Interviewer: What is the target, and where does the binder sit?

Designer: It is a bacterial DUF6916 domain-containing protein, possibly just one domain. The binder, a nanobody, is modelled against several strands and nearby loops. All structures and outcomes here are computed rather than measured, with each effect drawn from comparing predicted interfaces.

Interviewer: The target sequence is: MVAKLHKQDFEPHLNEQFIVHSNEIGPVEMDLVKVSGQTTGKLESFSLLFCTAEGKAFRHNTCQVTHPAMGDFPLFLGPVDTGKTDGIYYEAVFNYIINNNKEG

The starting nanobody, numbered sequentially rather than by an antibody scheme, is: QVQLQESGGGLVQPGGSLRLSCTASESIISKYQMGWYRQISGKERELVARIGRFHGGTDYSDSVKGRFTITRDNTKNTVYLQMNSLKRGDTAVYYCNAKRLTLLGDEDIWGQGTQVTVSS

Computed backbone of the complex, before any changes:
């Protein structure tokens, strides 16, 4: 079972490639180009920005993602307009309510 | 199979500079994360710097931050490592690396290495 994903799970893999399996356009090689966010009070928020050089854009959807060190996991990804022309950008956003430890 | 060739190594005094170059045998580095690793004698190969396929995506080991700069020029099929303020501890064999994850598996391509010696 895939554990809950956190910002620190992705930080070591900045600039690494992930295979994103889109039901719309098939597998896409994406680079993790930015990890940002913070914990404030009871909320942990972070975002992941991915970029790919090729392919048609796909709509917001949950995709299975593969990475050699992280294994397989789902991400909800959608295209975002960054103003850049070097690729197609996608974002995943995470918002968690902190439960004072999983055990209570 | 893509081959990587490093150049620009040599002997340099502490505080000096060198620029390493790595050229691929085919015009394909735009598909790869490119990097420089080094092997200090008696140690395992360690990351020095890496650059993603998209500009602005760089990562450096703590020991070289502020002193080394990785760049890529996809039109010349070449990646560079500018090494400034060199220290004796930077003495190592430096390897160029190209990585790509595909549906068929990982591609992990290494050059033969170039020696950098920092010595008075």
């Amino acid at each position: 079972m895939v554990a809950k994903l956190h910002k620190q799970d992705f930080e070591p893999h900045l600039n690494e490639q992930f295979i994103v399996h889109s039901n719309e356009i098939g597998p896409v090689e994406m680079d993790l180009v930015k990890v940002s966010g913070q914990t404030t009070g009871k909320l942990e928020s972070f975002s992941l920005l991915f970029c790919t050089a090729e392919g048609k854009a796909f709509r917001h959807n949950t995709c299975q993602v593969t990475h050699p060190a992280m294994g397989d996991f789902p991400l909800f990804l959608g295209p975002v307009d960054t103003g850049k022309t070097d690729g197609i950008y996608y974002e995943a956003v995470f918002n968690y309510i902190i439960n004072n430890n999983k055990e209570g | 199979q893509v081959q990587l060739q490093e150049s620009g190594g040599g002997l340099v005094q502490p505080g000096g500079s060198l620029r390493l170059s790595c050229t691929a045998s085919e015009s394909i580095i735009s598909k790869y994360q490119m990097g420089w690793y080094r092997q200090i004698s008696g140690k395992e190969r360690e990351l020095v710097a890496r650059i993603g396929r998209f500009h602005g995506g760089t990562d450096y080991s703590d020991s070289v931050k502020g002193r080394f700069t990785i760049t890529r020029d996809n039109t010349k099929n070449t990646v560079y490592l500018q090494m400034n303020s060199l220290k004796r501890g930077d003495t190592a064999v430096y390897y160029c690396n190209a990585k790509r994850l595909t549906l068929l598996g990982d591609e992990d391509i290494w050059g033969q290495g170039t020696q950098v010696t920092v010595s008075s």

After H55G in CDR2, does the nanobody bind more or less avidly?

Designer: Apparently neither; predicted binding is about unchanged. Binder His55 only grazes target Asp86, while glycine makes a backbone hydrogen bond to it. The starting design remains the running best.

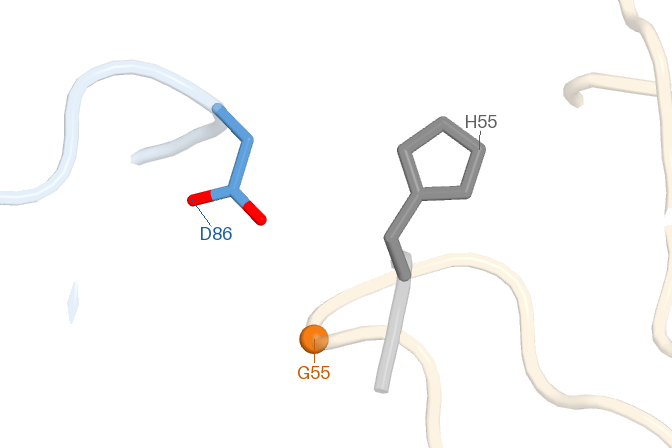
H55G beside target Asp86, with the old side chain gray, the new residue orange and the target blue. Here and below, any dashes link polar atoms that lie close in one sampled model; some don't hold up in repeat predictions, and the text doesn't count them.

Interviewer: Do G52Y and F54V, both in CDR2, give the target a stronger partner?

Designer: Yes, a stronger predicted partner, and both carry forward. Binder Tyr52 rests against target Asn15, which glycine hardly reached. Val54 keeps phenylalanine's contacts with target Asp31 and Cys51 but gives up Thr52, Ala53 and Asp86. Binder His55 now meets target Val33, while binder Gly57 loses its backbone hydrogen bond to Asn15. Neither replacement can take sole credit.

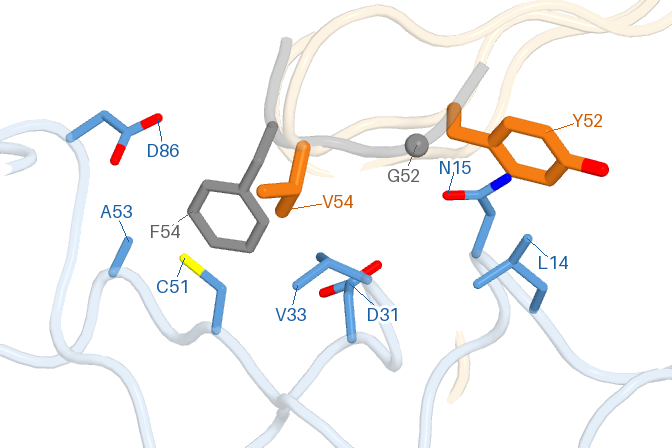
G52Y and F54V near target Asn15, Asp31 and Cys51.

Interviewer: Were the binder to carry Y52N and R53I, how would it fare?

Designer: Likely far worse, with no reliable pose predicted. The pair removes Tyr52's packing against target Asn15 and binder Arg53's salt bridges to target Glu29 and Asp31. Isoleucine cannot pair with those acids, a plausible contributor.

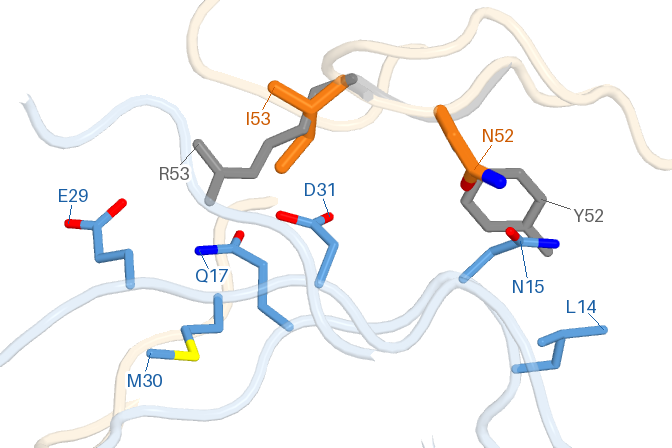
Y52N and R53I laid onto the earlier pose, near target Asn15, Glu29 and Asp31.

Interviewer: Does binding survive L103A in CDR3 intact?

Designer: Yes, and it is predicted to improve, so Ala103 stays. Leucine and alanine both lie against target Pro27. A methyl group apparently suffices there, though the contacts don't explain the gain.

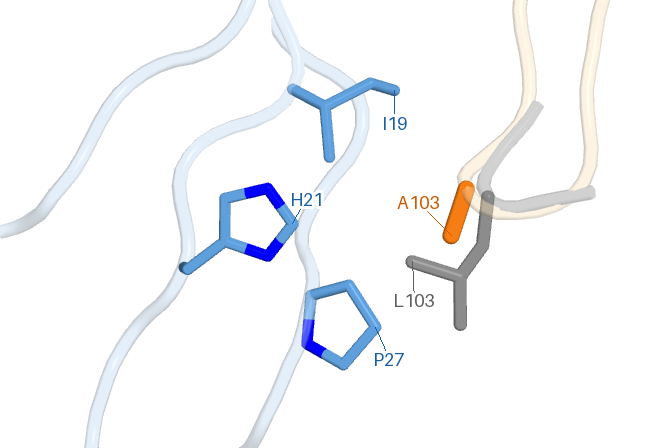
L103A beside target Ile19, His21 and Pro27.

Interviewer: D106T, also in CDR3: gain, loss, or wash?

Designer: A predicted gain, and it joins the running best. Both residues only brush target Pro68. Removing a charge near that nonpolar ring might help, but no new contact accounts for it.

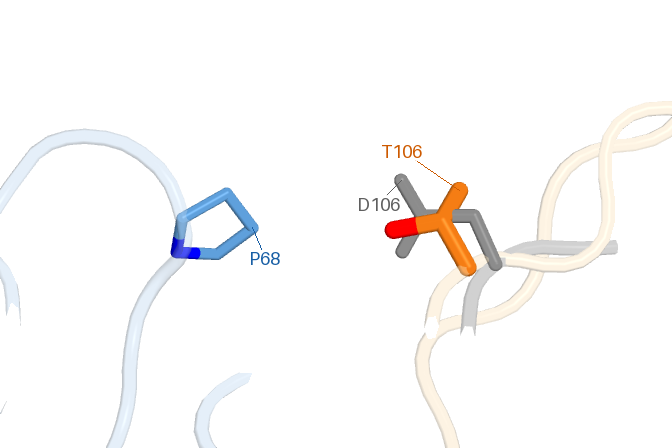
D106T beside target Pro68.

Interviewer: Is R53L with H55W an upgrade?

Designer: No, a steep predicted downgrade, without a dependable pose. Binder Arg53's salt bridges go, as does His55, which by now touches target Val33 and Tyr89 and hydrogen-bonds to Asp86 and Tyr89. Lost charge, tryptophan's bulk or both could be responsible.

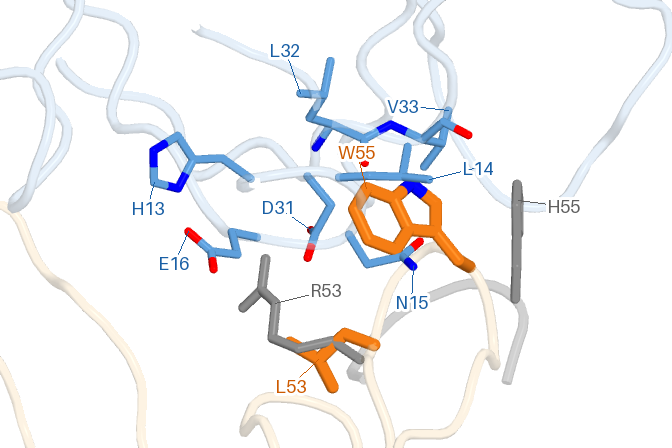
R53L and H55W laid onto the earlier pose, near target Asn15, Asp31 and Val33.

Interviewer: After L101V in CDR3, is binding more or less avid?

Designer: Less avid, the prediction suggests. Binder Leu101 nestles among target Gln17, Phe18, Ile19 and Pro68. Valine keeps the backbone hydrogen bond to Gln17 and most of the packing, but loses Phe18. It seems too short to fill this largely hydrophobic patch.

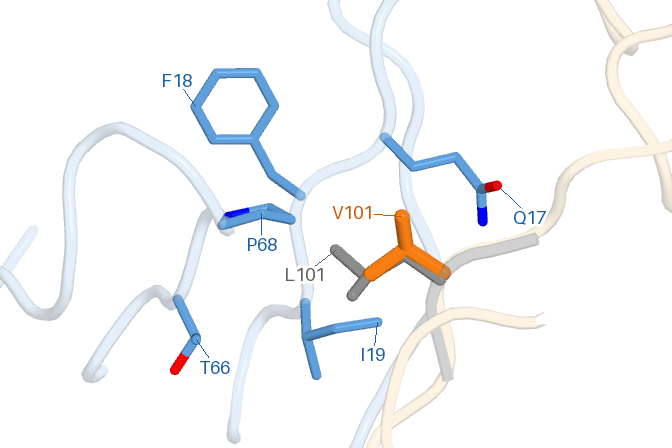
L101V among target Gln17, Phe18, Ile19 and Pro68.

Interviewer: Does T102V, next door, make a stronger partner than the running best?

Designer: No, a much weaker one, as modelled. Both side chains merely skim target Ile19 and Glu29, so the contacts don't explain it. Valine resembles threonine in shape but lacks its hydroxyl, which suggests that group matters.

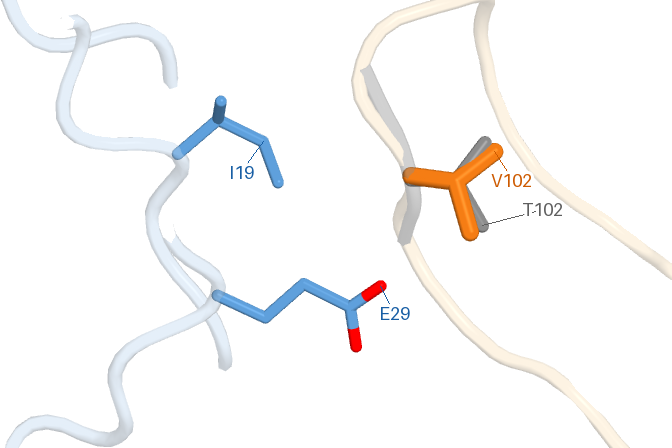
T102V beside target Ile19 and Glu29.

Interviewer: How would the binder fare with K99N and T102M in CDR3?

Designer: It is predicted to fare far worse. Position 99 still only grazes target Gln17, and position 102 target Ile19 and Glu29. Over in CDR2, however, His55 loses its hydrogen bonds to target Asp86 and Tyr89 and its packing against Tyr89. The pair may shift how the nanobody sits.

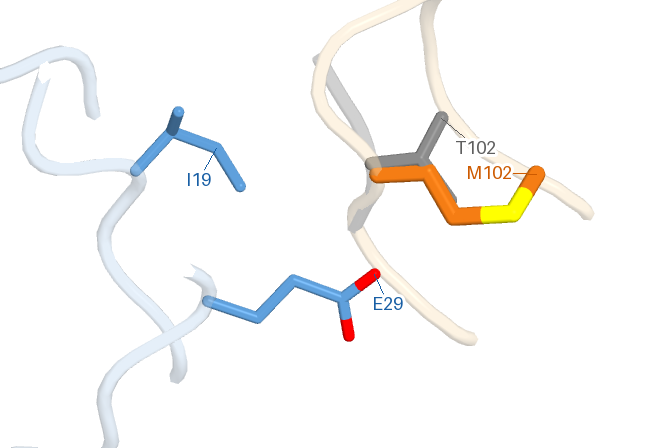
T102M beside target Ile19 and Glu29.

Interviewer: Does binding survive R53G intact?

Designer: No, predicted binding weakens sharply, and no convincing pose emerges. Glycine has no side chain to replace arginine's packing against target Gln17 and Asp31 or its salt bridges to Glu29 and Asp31. This step isolates binder Arg53, whose reach and positive charge seem to suit that acidic patch.

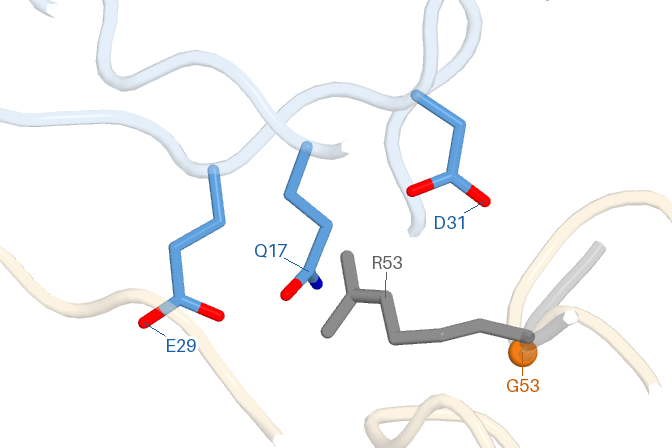
R53G beside target Gln17, Glu29 and Asp31.

Interviewer: Quick check on T102A: gain, loss, or wash?

Designer: A large predicted loss, although the faint contacts with target Ile19 and Glu29 persist. With alanine and valine each faring badly alone, size is an unlikely explanation. Threonine's hydroxyl may help shape CDR3, but that is an inference.

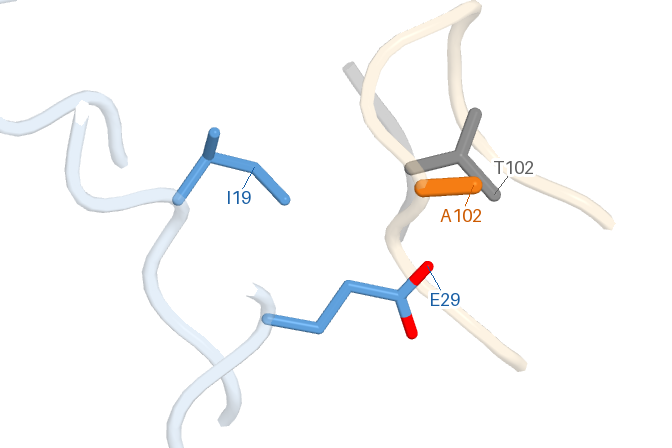
T102A beside target Ile19 and Glu29.

Interviewer: Is H55G with T106L an upgrade?

Designer: No, a severe predicted downgrade, with the pose uncertain. Binder Thr106 hardly meets target Pro68, but His55 hydrogen-bonds to target Asp86 and Tyr89. H55G was neutral before those bonds appeared, so it may cost more now, though Leu106 could also be responsible.

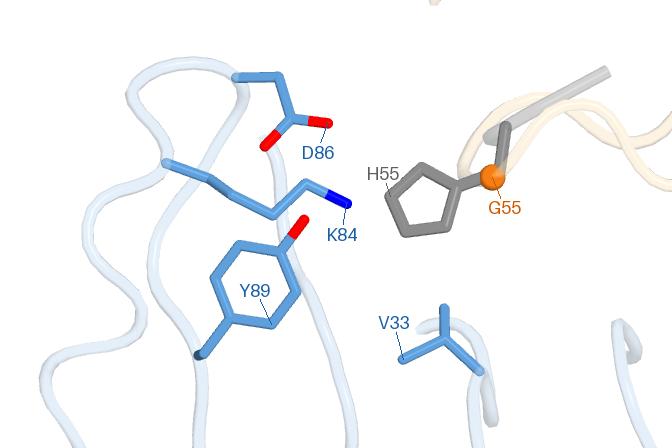
H55G near target Val33, Lys84, Asp86 and Tyr89.

Interviewer: After K31R in CDR1 and Y52Q in CDR2, does it bind more or less avidly?

Designer: Far less avidly, by prediction. Neither residue at binder position 31 holds steady contact with the target. Gln52 still lies against target Asn15, but binder His55 loses its hydrogen bond to target Asp86. Tyrosine's ring may help position CDR2, though this step cannot separate the replacements.

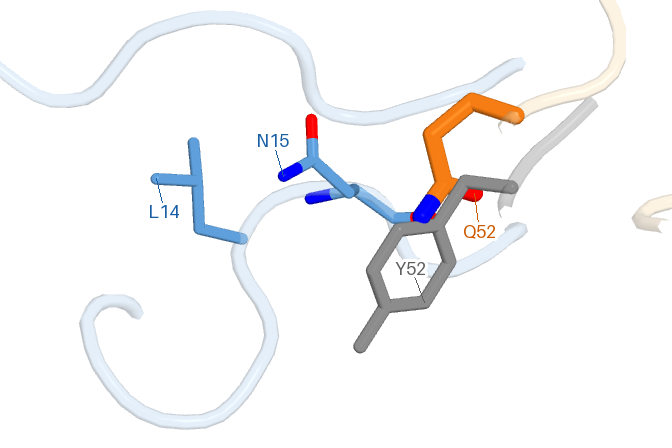
Y52Q beside target Leu14 and Asn15.

Interviewer: Does L101K give the target a stronger partner?

Designer: No, a far weaker predicted partner, with no trustworthy pose. Lysine brings a charge to where leucine meets target Phe18, Ile19 and Pro68, and burying it would probably be costly. Taken with valine, this suggests the position needs both reach and nonpolar character.

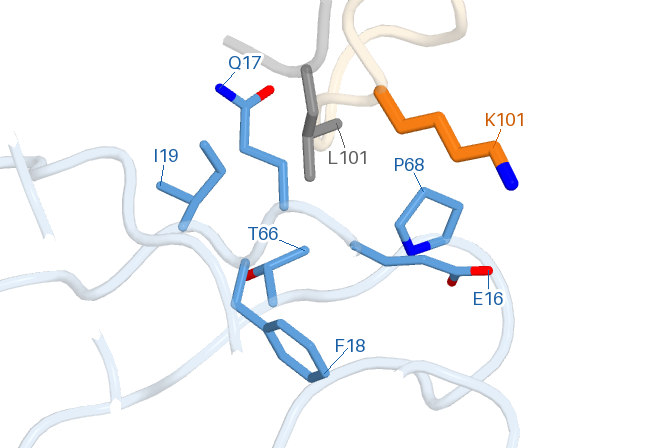
L101K among target Gln17, Phe18, Ile19 and Pro68.

Interviewer: Were it to carry Q33N in CDR1 and G57P in CDR2, how would it fare?

Designer: Likely better, the prediction says, and both enter the running best. Neither old residue has a lasting target contact. Now binder Asn33 lightly touches target Asn15 and Gln17, and Pro57 sits against Asn15. Proline may also stiffen the loop, but the gain belongs to the pair.

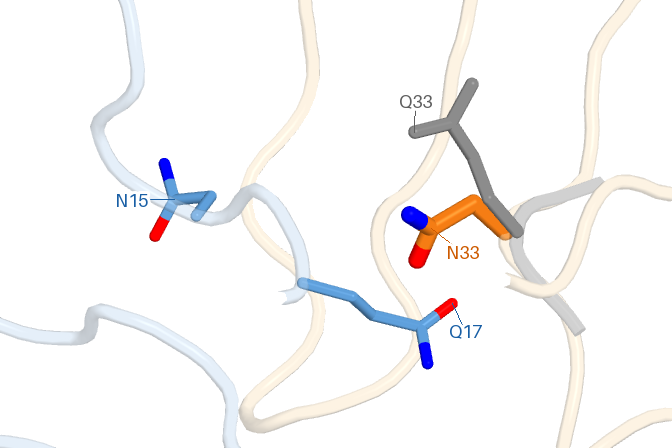
Q33N beside target Asn15 and Gln17.

Interviewer: Does binding survive Y52R with H55G?

Designer: No, it is predicted to weaken greatly, leaving no reliable pose. The binder gives up both the tyrosine against target Asn15 and the histidine bonded to target Asp86 and Tyr89. Either loss could unsettle CDR2.

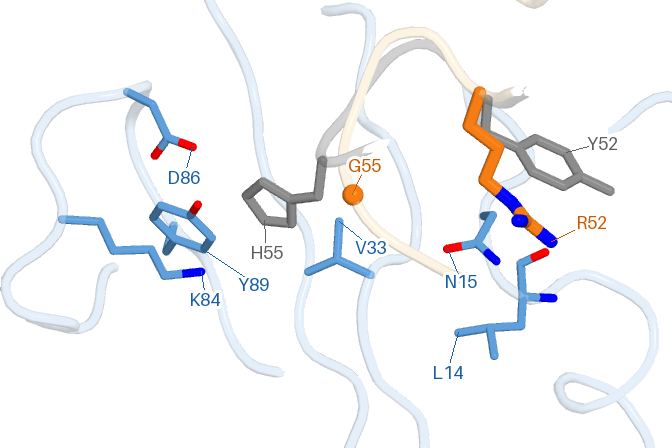
Y52R and H55G laid onto the earlier pose, near target Asn15, Asp86 and Tyr89.

Interviewer: R100N with T102R in CDR3: gain, loss, or wash?

Designer: A heavy predicted loss, with no settled pose. Neutral asparagine cannot keep binder Arg100's salt bridge to target Glu29, and arginine at 102 evidently doesn't compensate. Since other replacements of Thr102 are costly alone, the bridge's own worth remains unclear.

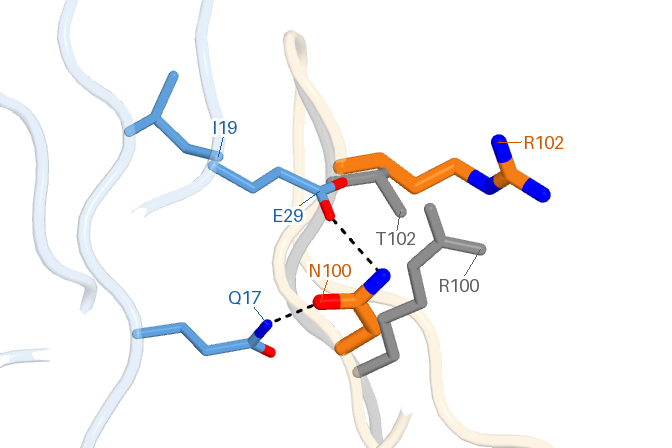
R100N and T102R near target Gln17, Ile19 and Glu29.

Interviewer: Which design is best overall?

Designer: The one carrying Q33N, G52Y, F54V, G57P, L103A and D106T. It is predicted to bind far better than the start, with a confidently modelled interface.

Its sequence is: QVQLQESGGGLVQPGGSLRLSCTASESIISKYNMGWYRQISGKERELVARIYRVHGPTDYSDSVKGRFTITRDNTKNTVYLQMNSLKRGDTAVYYCNAKRLTALGTEDIWGQGTQVTVSS

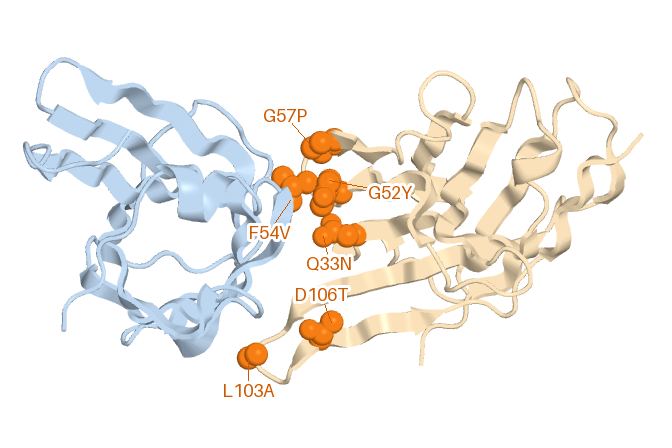
The final complex, with the target pale blue, the binder pale orange and side chains that differ from the start as orange spheres.

Interviewer: What does this target want from a binder?

Designer: The predictions most clearly favor a long, positive Arg53 facing target Glu29 and Asp31, a hydrophobic Leu101 against target Phe18, Ile19 and Pro68, and a small, hydroxyl-bearing Thr102, despite its scant contact. They also prefer alanine to leucine at binder position 103, against target Pro27, and neutral threonine to aspartate at 106.

With less certainty, because these changed in pairs, they favor the rings of Tyr52 and Pro57 against target Asn15, a compact Val54 by target Asp31, Val33 and Cys51, His55 hydrogen-bonding to target Asp86 and Tyr89, and Arg100 pairing with target Glu29. They argue against removing the binder's Arg53, shortening or charging Leu101, and replacing Thr102, even with a side chain of similar shape.